Minibinder variants against a cytokinin riboside 5'-monophosphate phosphoribohydrolase

The target is cytokinin riboside 5'-monophosphate phosphoribohydrolase from Rhodobacterales.

Target sequence: MAVTSVCVYCGSRMGAKPAYEAAARDFGTGLAEAGLRLVYGAGDVGLMGTVARAAQAAGGETFGVIPEHLVKQEVGKRDLTTYVVTETMHERKKVMLYNADAVVLLPGGMGSLDELFEAITWRQLGLHNKPIVVLNTEGYWEPLRALITHVVEEGFADAAHAAHLQWVDTPEAALASLQS

Starting binder sequence: GGDDDDDDEEEEEEEELEEEFEELFDEFMDQLERLFERAYENNGGDDYDAALTEDDWRELAAIFMNFLRRVQERRQ

Predicted starting complex, target first:
């Protein structure tokens, strides 16, 4: 079945390397050119803003979700196709995931890990079967790969569950994995 | 022999398990947030999205493995 909406988890900051911003821009542009709707945190800062502006500039649909208490901090991007304000962060995460057919993790920090761990655990529990793609720009997520490997080696997760994560190094590879 | 009330009992049990999971997940996330706050302070407070140290990742792994163990125990 074809993926039509993609949930993106990414940083509220630009990070240390220009490659992170370039990947977010290229991925956002690529989503729009492929006819895929962007679902994300509705912020206009950091990589979040970069991916949303790139998708918009390429004519893509954008679906943003932000809890009321973060609207000022993340600068809620109100010019999205759909802009949803929730009461809590838990509602934000549920609405984002429920409205997407796949998940892609871009470079990011603690908030992106929060979102990813919930998505991984829900899939492990059978609450969804969506693809989860890790865009490992310049090896940014190698520590995460090591964590998942370690958890499997220590017997706290099955290798089959770890295999739910698809690791790619470029925006083009991420887009290709969503369309196969 | 099945009882027609079996479906209602399964739905109540699933709801209790989902609530228990959400509580465990909330505790897990609270532990991660505390780890991230300490990591931010230890890195001089300059970059909230900065990479974690090897020691930070090791602590994160312990927290995550403990969470997964607790989830597994509750499902037995």
């Amino acid at each position: 079945m074809a993926v039509t909406s993609v949930c993106v988890y990414c940083g509220s900051r630009m990070g240390a390397k220009p490659a992170y911003e370039a990947a977010a821009r290229d991925f956002g542009t690529g989503l729009a050119e492929a006819g895929l709707r962007l679902v994300y945190g509705a912020g206009d800062v950091g990589l979040m803003g970069t991916v949303a502006r790139a998708a918009q500039a390429a004519g893509g649909e954008t679906f943003g979700v932000i809890p009321e208490h973060l609207v000022k901090q993340e600068v809620g991007k109100r010019d999205l196709t759909t802009y949803v304000v929730t009461e809590t962060m838990h509602e934000r995460k549920k609405v984002m995931l429920y409205n997407a057919d796949a998940v892609v993790l871009l470079p990011g920090g603690m908030g992106s890990l929060d979102e990813l761990f919930e998505a991984i655990t829900w899939r492990q529990l059978g609450l969804h079967n969506k693809p989860i793609v890790v865009l490992n720009t310049e090896g940014y997520w190698e520590p995460l790969r090591a964590l998942i490997t370690h958890v499997v080696e220590e017997g706290f997760a099955d290798a089959a569950h770890a295999a739910h994560l698809q690791w790619v190094d470029t925006p083009e590879a991420a887009l290709a994995s969503l369309q196969s | 022999g099945g009882d027609d009330d079996d479906d209602d009992e399964e739905e109540e049990e699933e709801e209790e398990l989902e609530e228990e999971f959400e509580e465990l997940f909330d505790e897990f996330m609270d532990q991660l947030e505390r780890l991230f706050e300490r990591a931010y302070e230890n890195n001089g407070g300059d970059d909230y999205d900065a990479a974690l140290t090897e020691d930070d990742w090791r602590e994160l792994a312990a927290i995550f493995m403990n969470f997964l163990r607790r989830v597994q125990e509750r499902r037995q």

All structures and outcomes below are predictions from a structural model, plausible but never checked by measurement.

1. Q: What does p.Glu22Gln + p.Phe28Trp + p.Asp49Glu do to the starting binder? A: The predicted effect is negative, so the starting sequence remains the baseline. The binder's first helix loses a charge and gains a larger ring, while an acidic side chain in the loop between its helices grows longer. Neither sequence has a reliable placement on the target, so contacts cannot explain the difference.

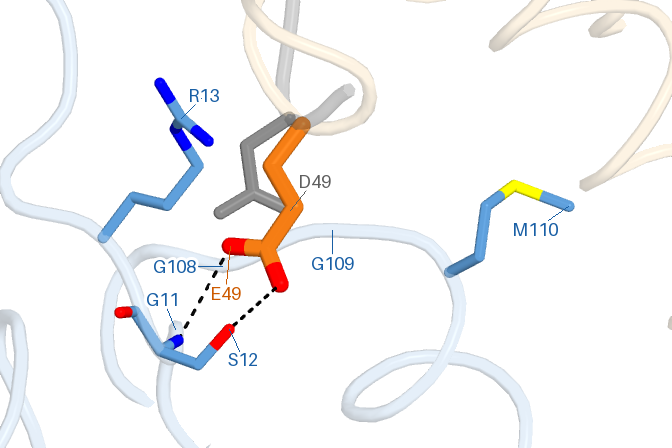
Close-up of p.Asp49Glu with target Ser12, Arg13, Gly109 and Met110, showing the old side chain in gray, the new one in orange and target residues in blue. Dashes in these pictures mark polar contacts in a single prediction; the discussion ignores those that don't recur across predictions.

2. Q: How does p.Phe28Tyr + p.Met29Ala + p.Arg69Gln compare with the baseline? A: The modelled interaction gets weaker, and the variant is dropped. In the first helix, a ring gains a hydroxyl and a long nonpolar side chain shrinks to a methyl group. The second helix loses a positive charge. With the binder's position uncertain, none of the three can be singled out.

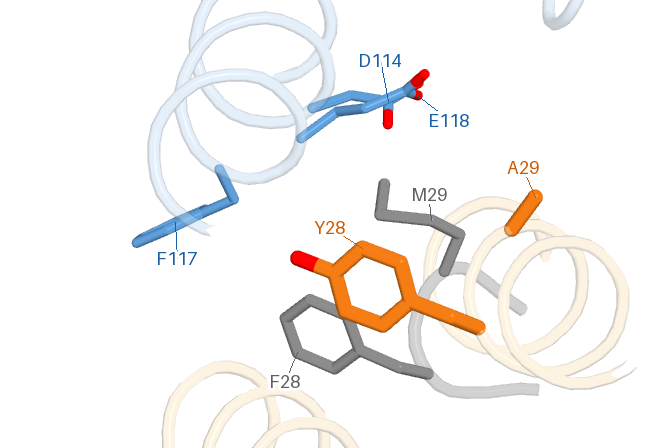
The mutations p.Phe28Tyr + p.Met29Ala, with target Asp114, Phe117 and Glu118.

3. Q: What happens with p.Tyr48Leu? A: The predicted effect is about neutral, and the baseline stays. This loop position trades an aromatic ring and its hydroxyl for a branched aliphatic group, but neither side chain gives the binder a definite place on the target.

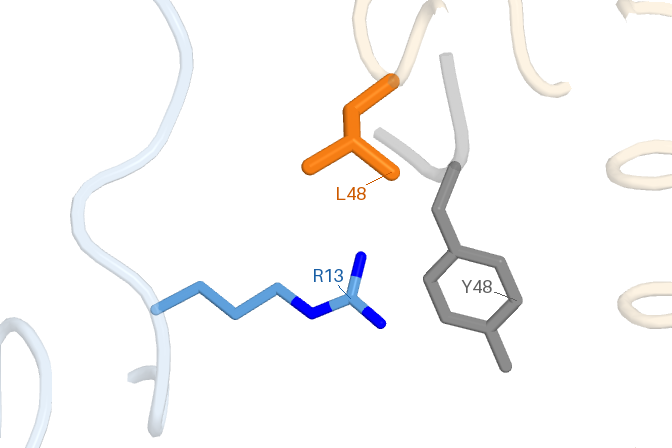
The mutation p.Tyr48Leu with target Arg13, the old binder overlaid on the new pose.

4. Q: What is the effect of p.Ala61Trp? A: The modelled interface deteriorates, so alanine stays. A methyl group in the binder's second helix becomes the largest side chain of all. That bulk may be hard to accommodate, although no trustworthy contacts are available to test the idea.

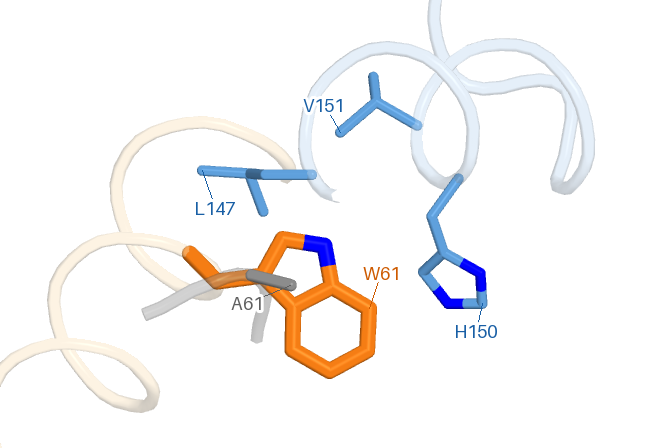
The mutation p.Ala61Trp, with target Leu147, His150 and Val151.

5. Q: How does the binder respond to p.Leu60Phe? A: Its modelled interaction weakens, and the mutation is set aside. This second-helix position stays hydrophobic but takes on a larger, flat ring. Shape may matter here, though the docking is too uncertain to reveal any clash.

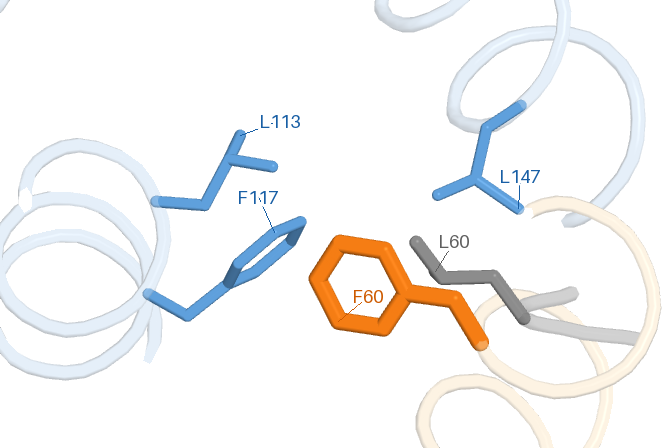
The mutation p.Leu60Phe, with target Leu113, Phe117 and Leu147.

6. Q: What comes of p.Glu22Asp + p.Phe36Trp + p.Phe67Leu? A: The modelled interface is essentially unchanged, as is the baseline. The first helix gets a shorter acid and a bigger ring, and the second loses a ring. Since the binder still has no settled position, this says little about what these sites tolerate in a complex.

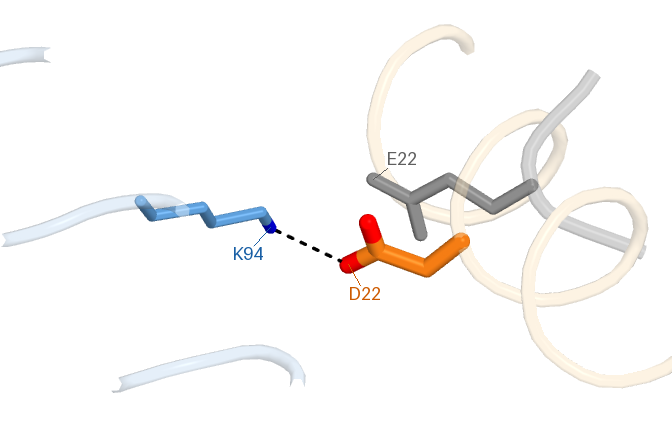
The mutation p.Glu22Asp, with target Lys94.

7. Q: How does p.Asp47Ile + p.Leu60Phe fare? A: The predicted effect is negative, and neither mutation is kept. A loop carboxylate becomes a hydrophobic group alongside the second-helix change from variant 5. That change is unfavorable alone and could account for this result, leaving the role of binder Asp47 open. The contacts remain unresolved.

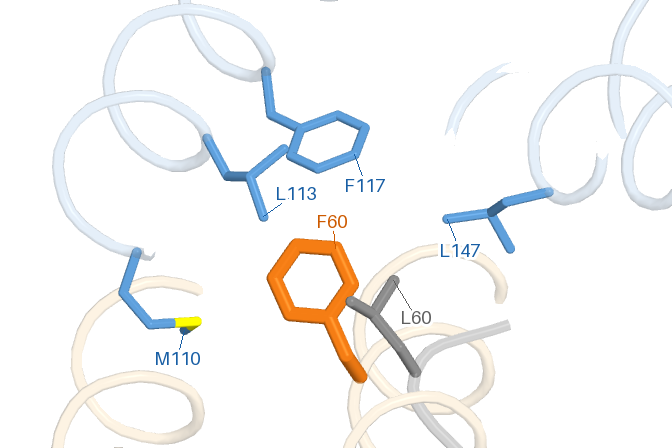
The mutation p.Leu60Phe, with target Met110, Leu113, Phe117 and Leu147.

8. Q: What does p.Asp47Lys + p.Met65Glu change? A: The modelled interaction becomes weaker, leaving the baseline in place. One mutation reverses a charge in the loop, and the other puts an acid in place of a nonpolar side chain in the second helix. Either could be costly, but there is no dependable complex in which to trace the cause.

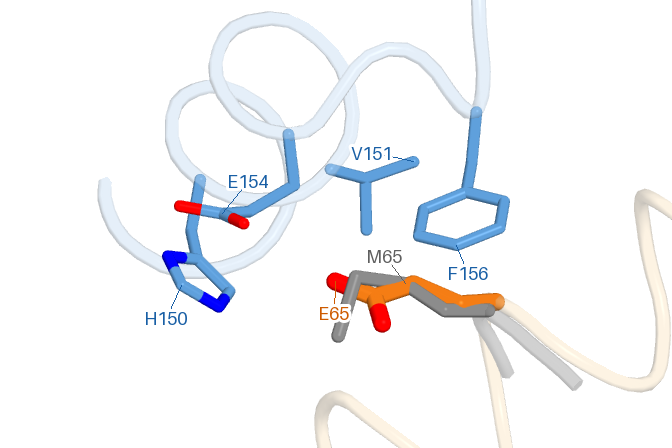
The mutation p.Met65Glu, with target His150, Val151, Glu154 and Phe156.

9. Q: What follows from p.Phe21Tyr + p.Leu68Trp + p.Arg69Phe? A: The modelled interface deteriorates, and the set is discarded. The first helix gains a hydroxyl, and the second gains two adjacent rings while losing a positive charge. Even with this extra aromatic surface, the binder's placement stays in doubt.

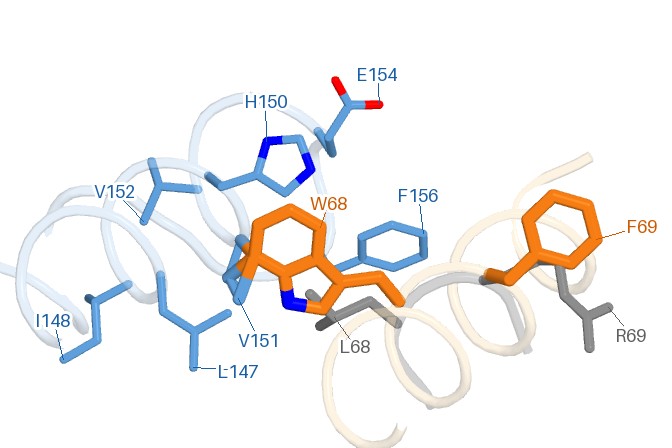
The mutations p.Leu68Trp + p.Arg69Phe with target His150, Val151, Glu154 and Phe156, the old binder overlaid on the new pose.

10. Q: How does p.Phe21Ser + p.Met29Lys turn out? A: Its predicted effect is negative, so the baseline holds. Two hydrophobic side chains in the first helix become polar, one small and the other long and positively charged. No firm contacts show which change matters.

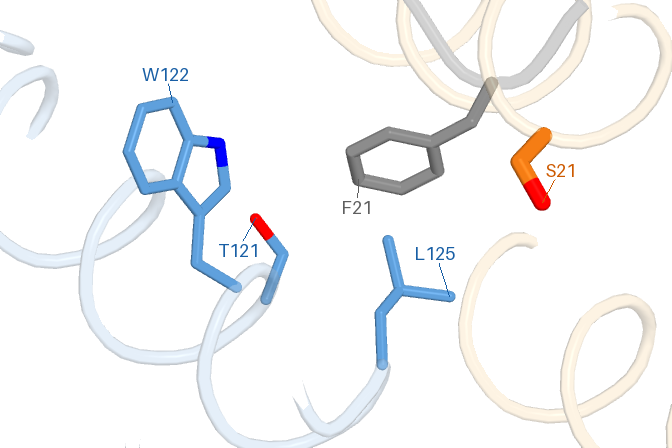
The mutation p.Phe21Ser, with target Thr121, Trp122 and Leu125.

11. Q: What is the result of p.Phe64Met? A: The modelled interaction gets weaker, and phenylalanine is retained. A rigid ring in the second helix gives way to a slimmer, flexible chain. The position may prefer a broad aromatic surface, a tentative reading since neither binder docks convincingly.

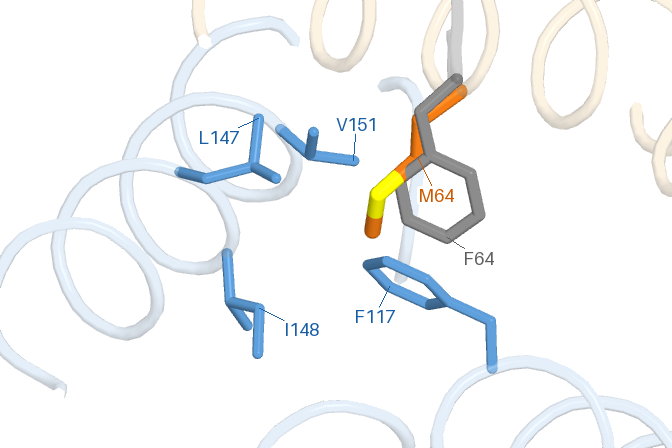
The mutation p.Phe64Met, with target Phe117, Leu147, Ile148 and Val151.

12. Q: What does p.Arg69Glu do? A: The predicted effect is negligible, and the mutation is not adopted. Reversing this second-helix charge makes an already acidic binder more negative, while its position on the target remains undefined.

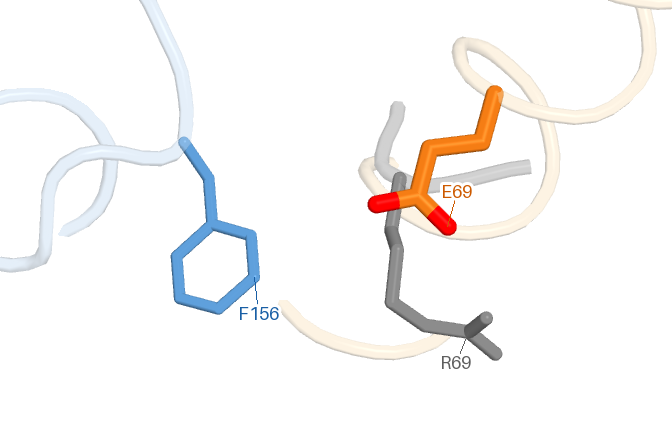
The mutation p.Arg69Glu, with target Phe156.

13. Q: What happens with p.Phe25Gln? A: The modelled interface improves greatly, and this variant becomes the baseline. The binder, which has no reliable placement with phenylalanine here, now takes up a defined position. Its new Gln25, in the first helix, hydrogen-bonds to target Thr121 and lies against target Trp122 and Leu125. Glutamine seems to suit this mixed patch because its carbon stem can touch nonpolar neighbors while its amide pairs with the threonine, which a phenyl ring cannot do. The gain belongs to this one mutation, though it probably reflects the whole interface settling more than a single bond.

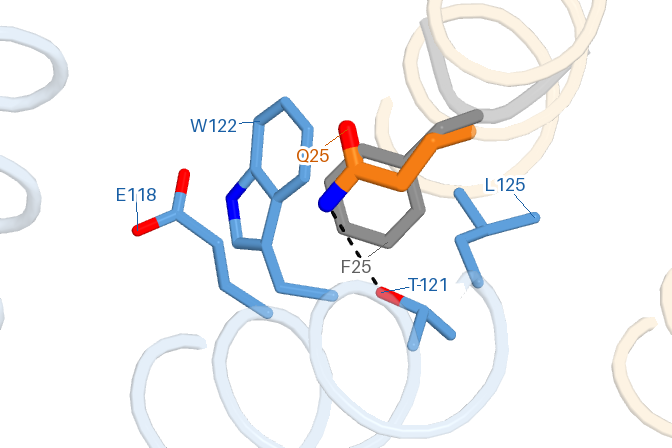
The mutation p.Phe25Gln with target Glu118, Thr121, Trp122 and Leu125, the old binder overlaid on the new pose.

14. Q: How does p.Met29Gln + p.Glu33Gln compare with this baseline? A: The modelled interaction gets much weaker, and both first-helix mutations are rejected. In the baseline, binder Met29 rests against target Asp114 and Glu118, while binder Glu33 forms a salt bridge with target Lys93 despite lying near the like charge of Asp114. In the variant, binder Gln29 hydrogen-bonds to that lysine and Gln33 has no lasting contact. A neutral hydrogen bond appears to be a poor exchange for the salt bridge and methionine packing, even with the repulsion relieved.

Other contacts shift too. Binder Gln25 leaves target Leu125, and binder Tyr48 loses its backbone hydrogen bond to target Met110. Binder Asp49 swaps a hydrogen bond with target Ser12 for one with the backbone of target Gly109.

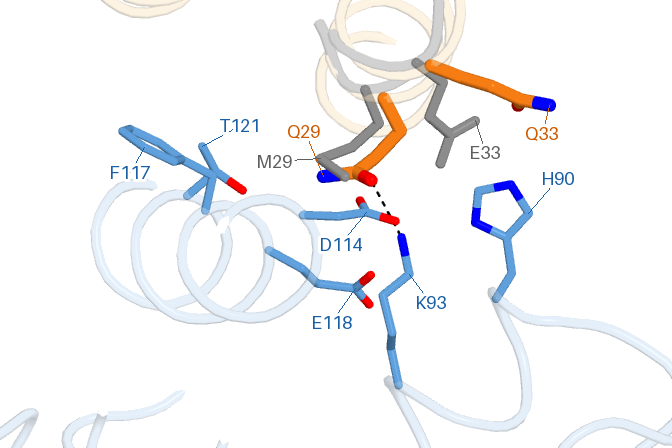
The mutations p.Met29Gln + p.Glu33Gln, with target Lys93, Asp114, Phe117 and Glu118.

15. Q: What is the effect of p.Tyr48Pro + p.Phe64Tyr + p.Gln72Arg? A: The predicted effect is positive, and all three enter the baseline. In the binder's loop, Pro48 gives up tyrosine's backbone hydrogen bond to target Met110 and only grazes target Arg13, Met110 and Gly111. In the second helix, Tyr64 keeps the ring against target Phe117, Ile120 and Val151 but loses contact with Thr121. Binder Arg72 hydrogen-bonds to the backbone of target Gly155, where glutamine has no steady partner.

Arginine's reach and hydrogen-bond donors suit a backbone carbonyl, and proline may stiffen the loop, but their contributions cannot be separated from the tyrosine's. Meanwhile, binder Gln25 gains a hydrogen bond to target Trp122, binder Glu22 loses contact with that tryptophan, and binder Arg75 loses its bond to the backbone of target Leu125.

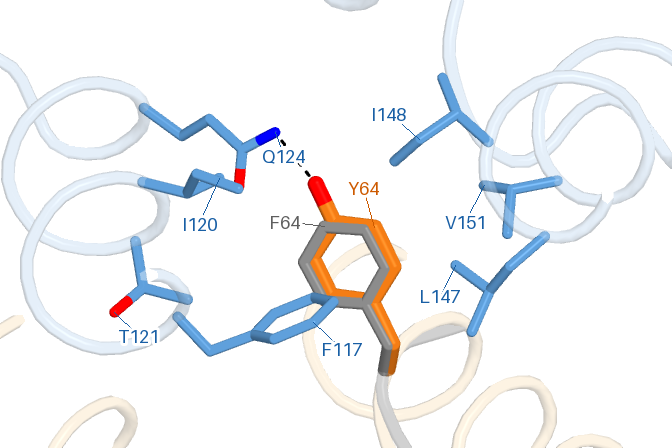
The mutation p.Phe64Tyr, with target Phe117, Ile120, Thr121, Gln124 and Val151.

16. Q: What comes of p.Phe21Leu + p.Glu33Lys + p.Ala61Arg? A: The modelled interface deteriorates sharply, so the baseline stands. Binder Leu21 touches target Leu125 as phenylalanine does, and binder Arg61 keeps alanine's contact with target Leu147 while adding His150. Binder Lys33, however, loses both the salt bridge to target Lys93 and the packing against target Asp114. Elsewhere, binder Arg75 gains packing and a backbone hydrogen bond at target Leu125, while binder Gln25 loses its bond to target Trp122.

The charge reversal is a likely culprit, since it replaces attraction to Lys93 with a like charge, and variant 14 also suffers heavily when that bridge goes. Neither variant isolates it, and bulk at binder position 61 may contribute, as variant 4 suggests.

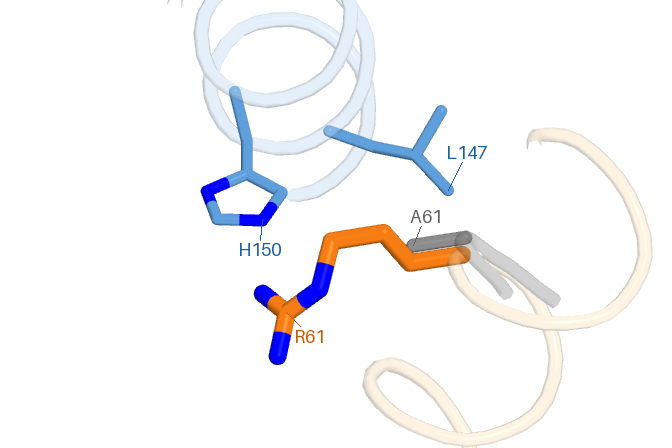
The mutation p.Ala61Arg, with target Leu147 and His150.

17. Q: How does p.Phe21Glu + p.Ala39Val fare? A: The modelled interaction gets stronger, and both first-helix mutations join the baseline. Binder Glu21 still lies against target Leu125, so that contact does not need a ring. Binder Val39 packs against target Met110, which alanine only brushes. Valine may fill that space better, and glutamate may suit a partly exposed site, but the pair is tested only together. Binder Glu22 regains contact with target Trp122, while hydrogen bonds from binder Gln25 to target Trp122 and from binder Arg75 to the backbone of target Gln124 disappear.

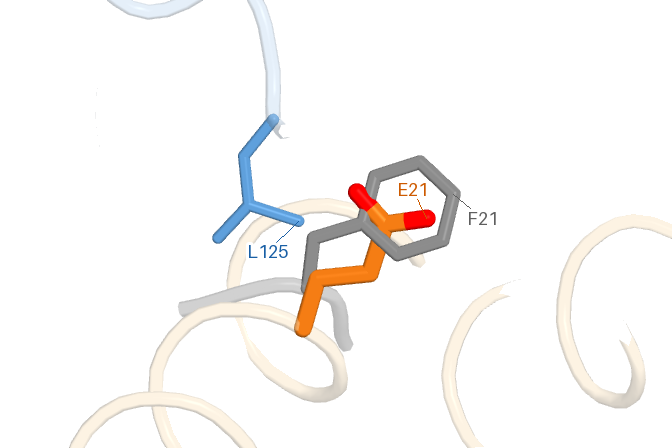
The mutation p.Phe21Glu, with target Leu125.

The best design overall is variant 17, carrying p.Phe21Glu + p.Phe25Gln + p.Ala39Val + p.Tyr48Pro + p.Phe64Tyr + p.Gln72Arg. Its modelled interaction is far stronger than the starting binder's, and its interface is predicted with confidence.

Final binder sequence: GGDDDDDDEEEEEEEELEEEEEELQDEFMDQLERLFERVYENNGGDDPDAALTEDDWRELAAIYMNFLRRVRERRQ

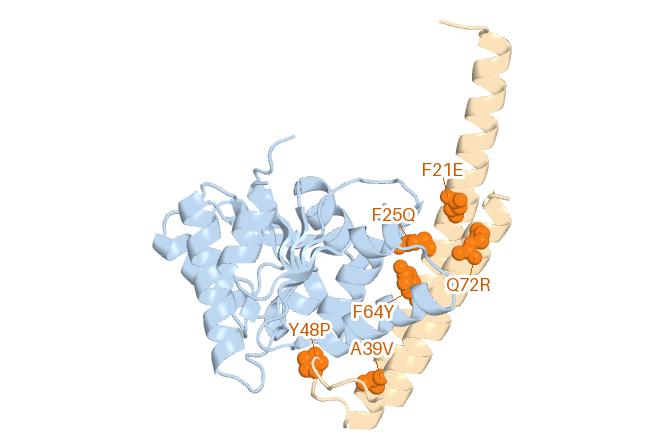
The whole final complex, with the target in pale blue, the binder in pale orange and the side chains that differ from the start as orange spheres.

Q: What does this target want from a binder? A: The predictions favor a hydrophobic face with well-placed polar partners. Binder Phe28, Leu32, Leu60 and Tyr64 gather on target Phe117, with the tyrosine also hydrogen-bonding to target Gln124. Binder Phe36, Val39, Leu52 and Trp57 cover the patch around target Met110 and Leu113. Binder Met65 and Leu68 meet target Phe156, and binder Phe67 and Val71 meet target Leu125.

The best-supported polar choice is glutamine at binder position 25, facing target Thr121. The models also favor an acid at 33 for target Lys93, aspartates at 47 and 49 for target Arg13 and the nearby backbone, and arginines at 72 and 75 for the backbone of target Gly155, Phe156 and Leu125. These rest on contacts or combined mutations, so they are less certain.

Above all, the predictions argue against phenylalanine at binder position 25 and against combinations that remove the Glu33 salt bridge. More tentatively, they disfavor replacing Met29, enlarging Leu60 or Ala61, and giving up the aromatic ring at 64.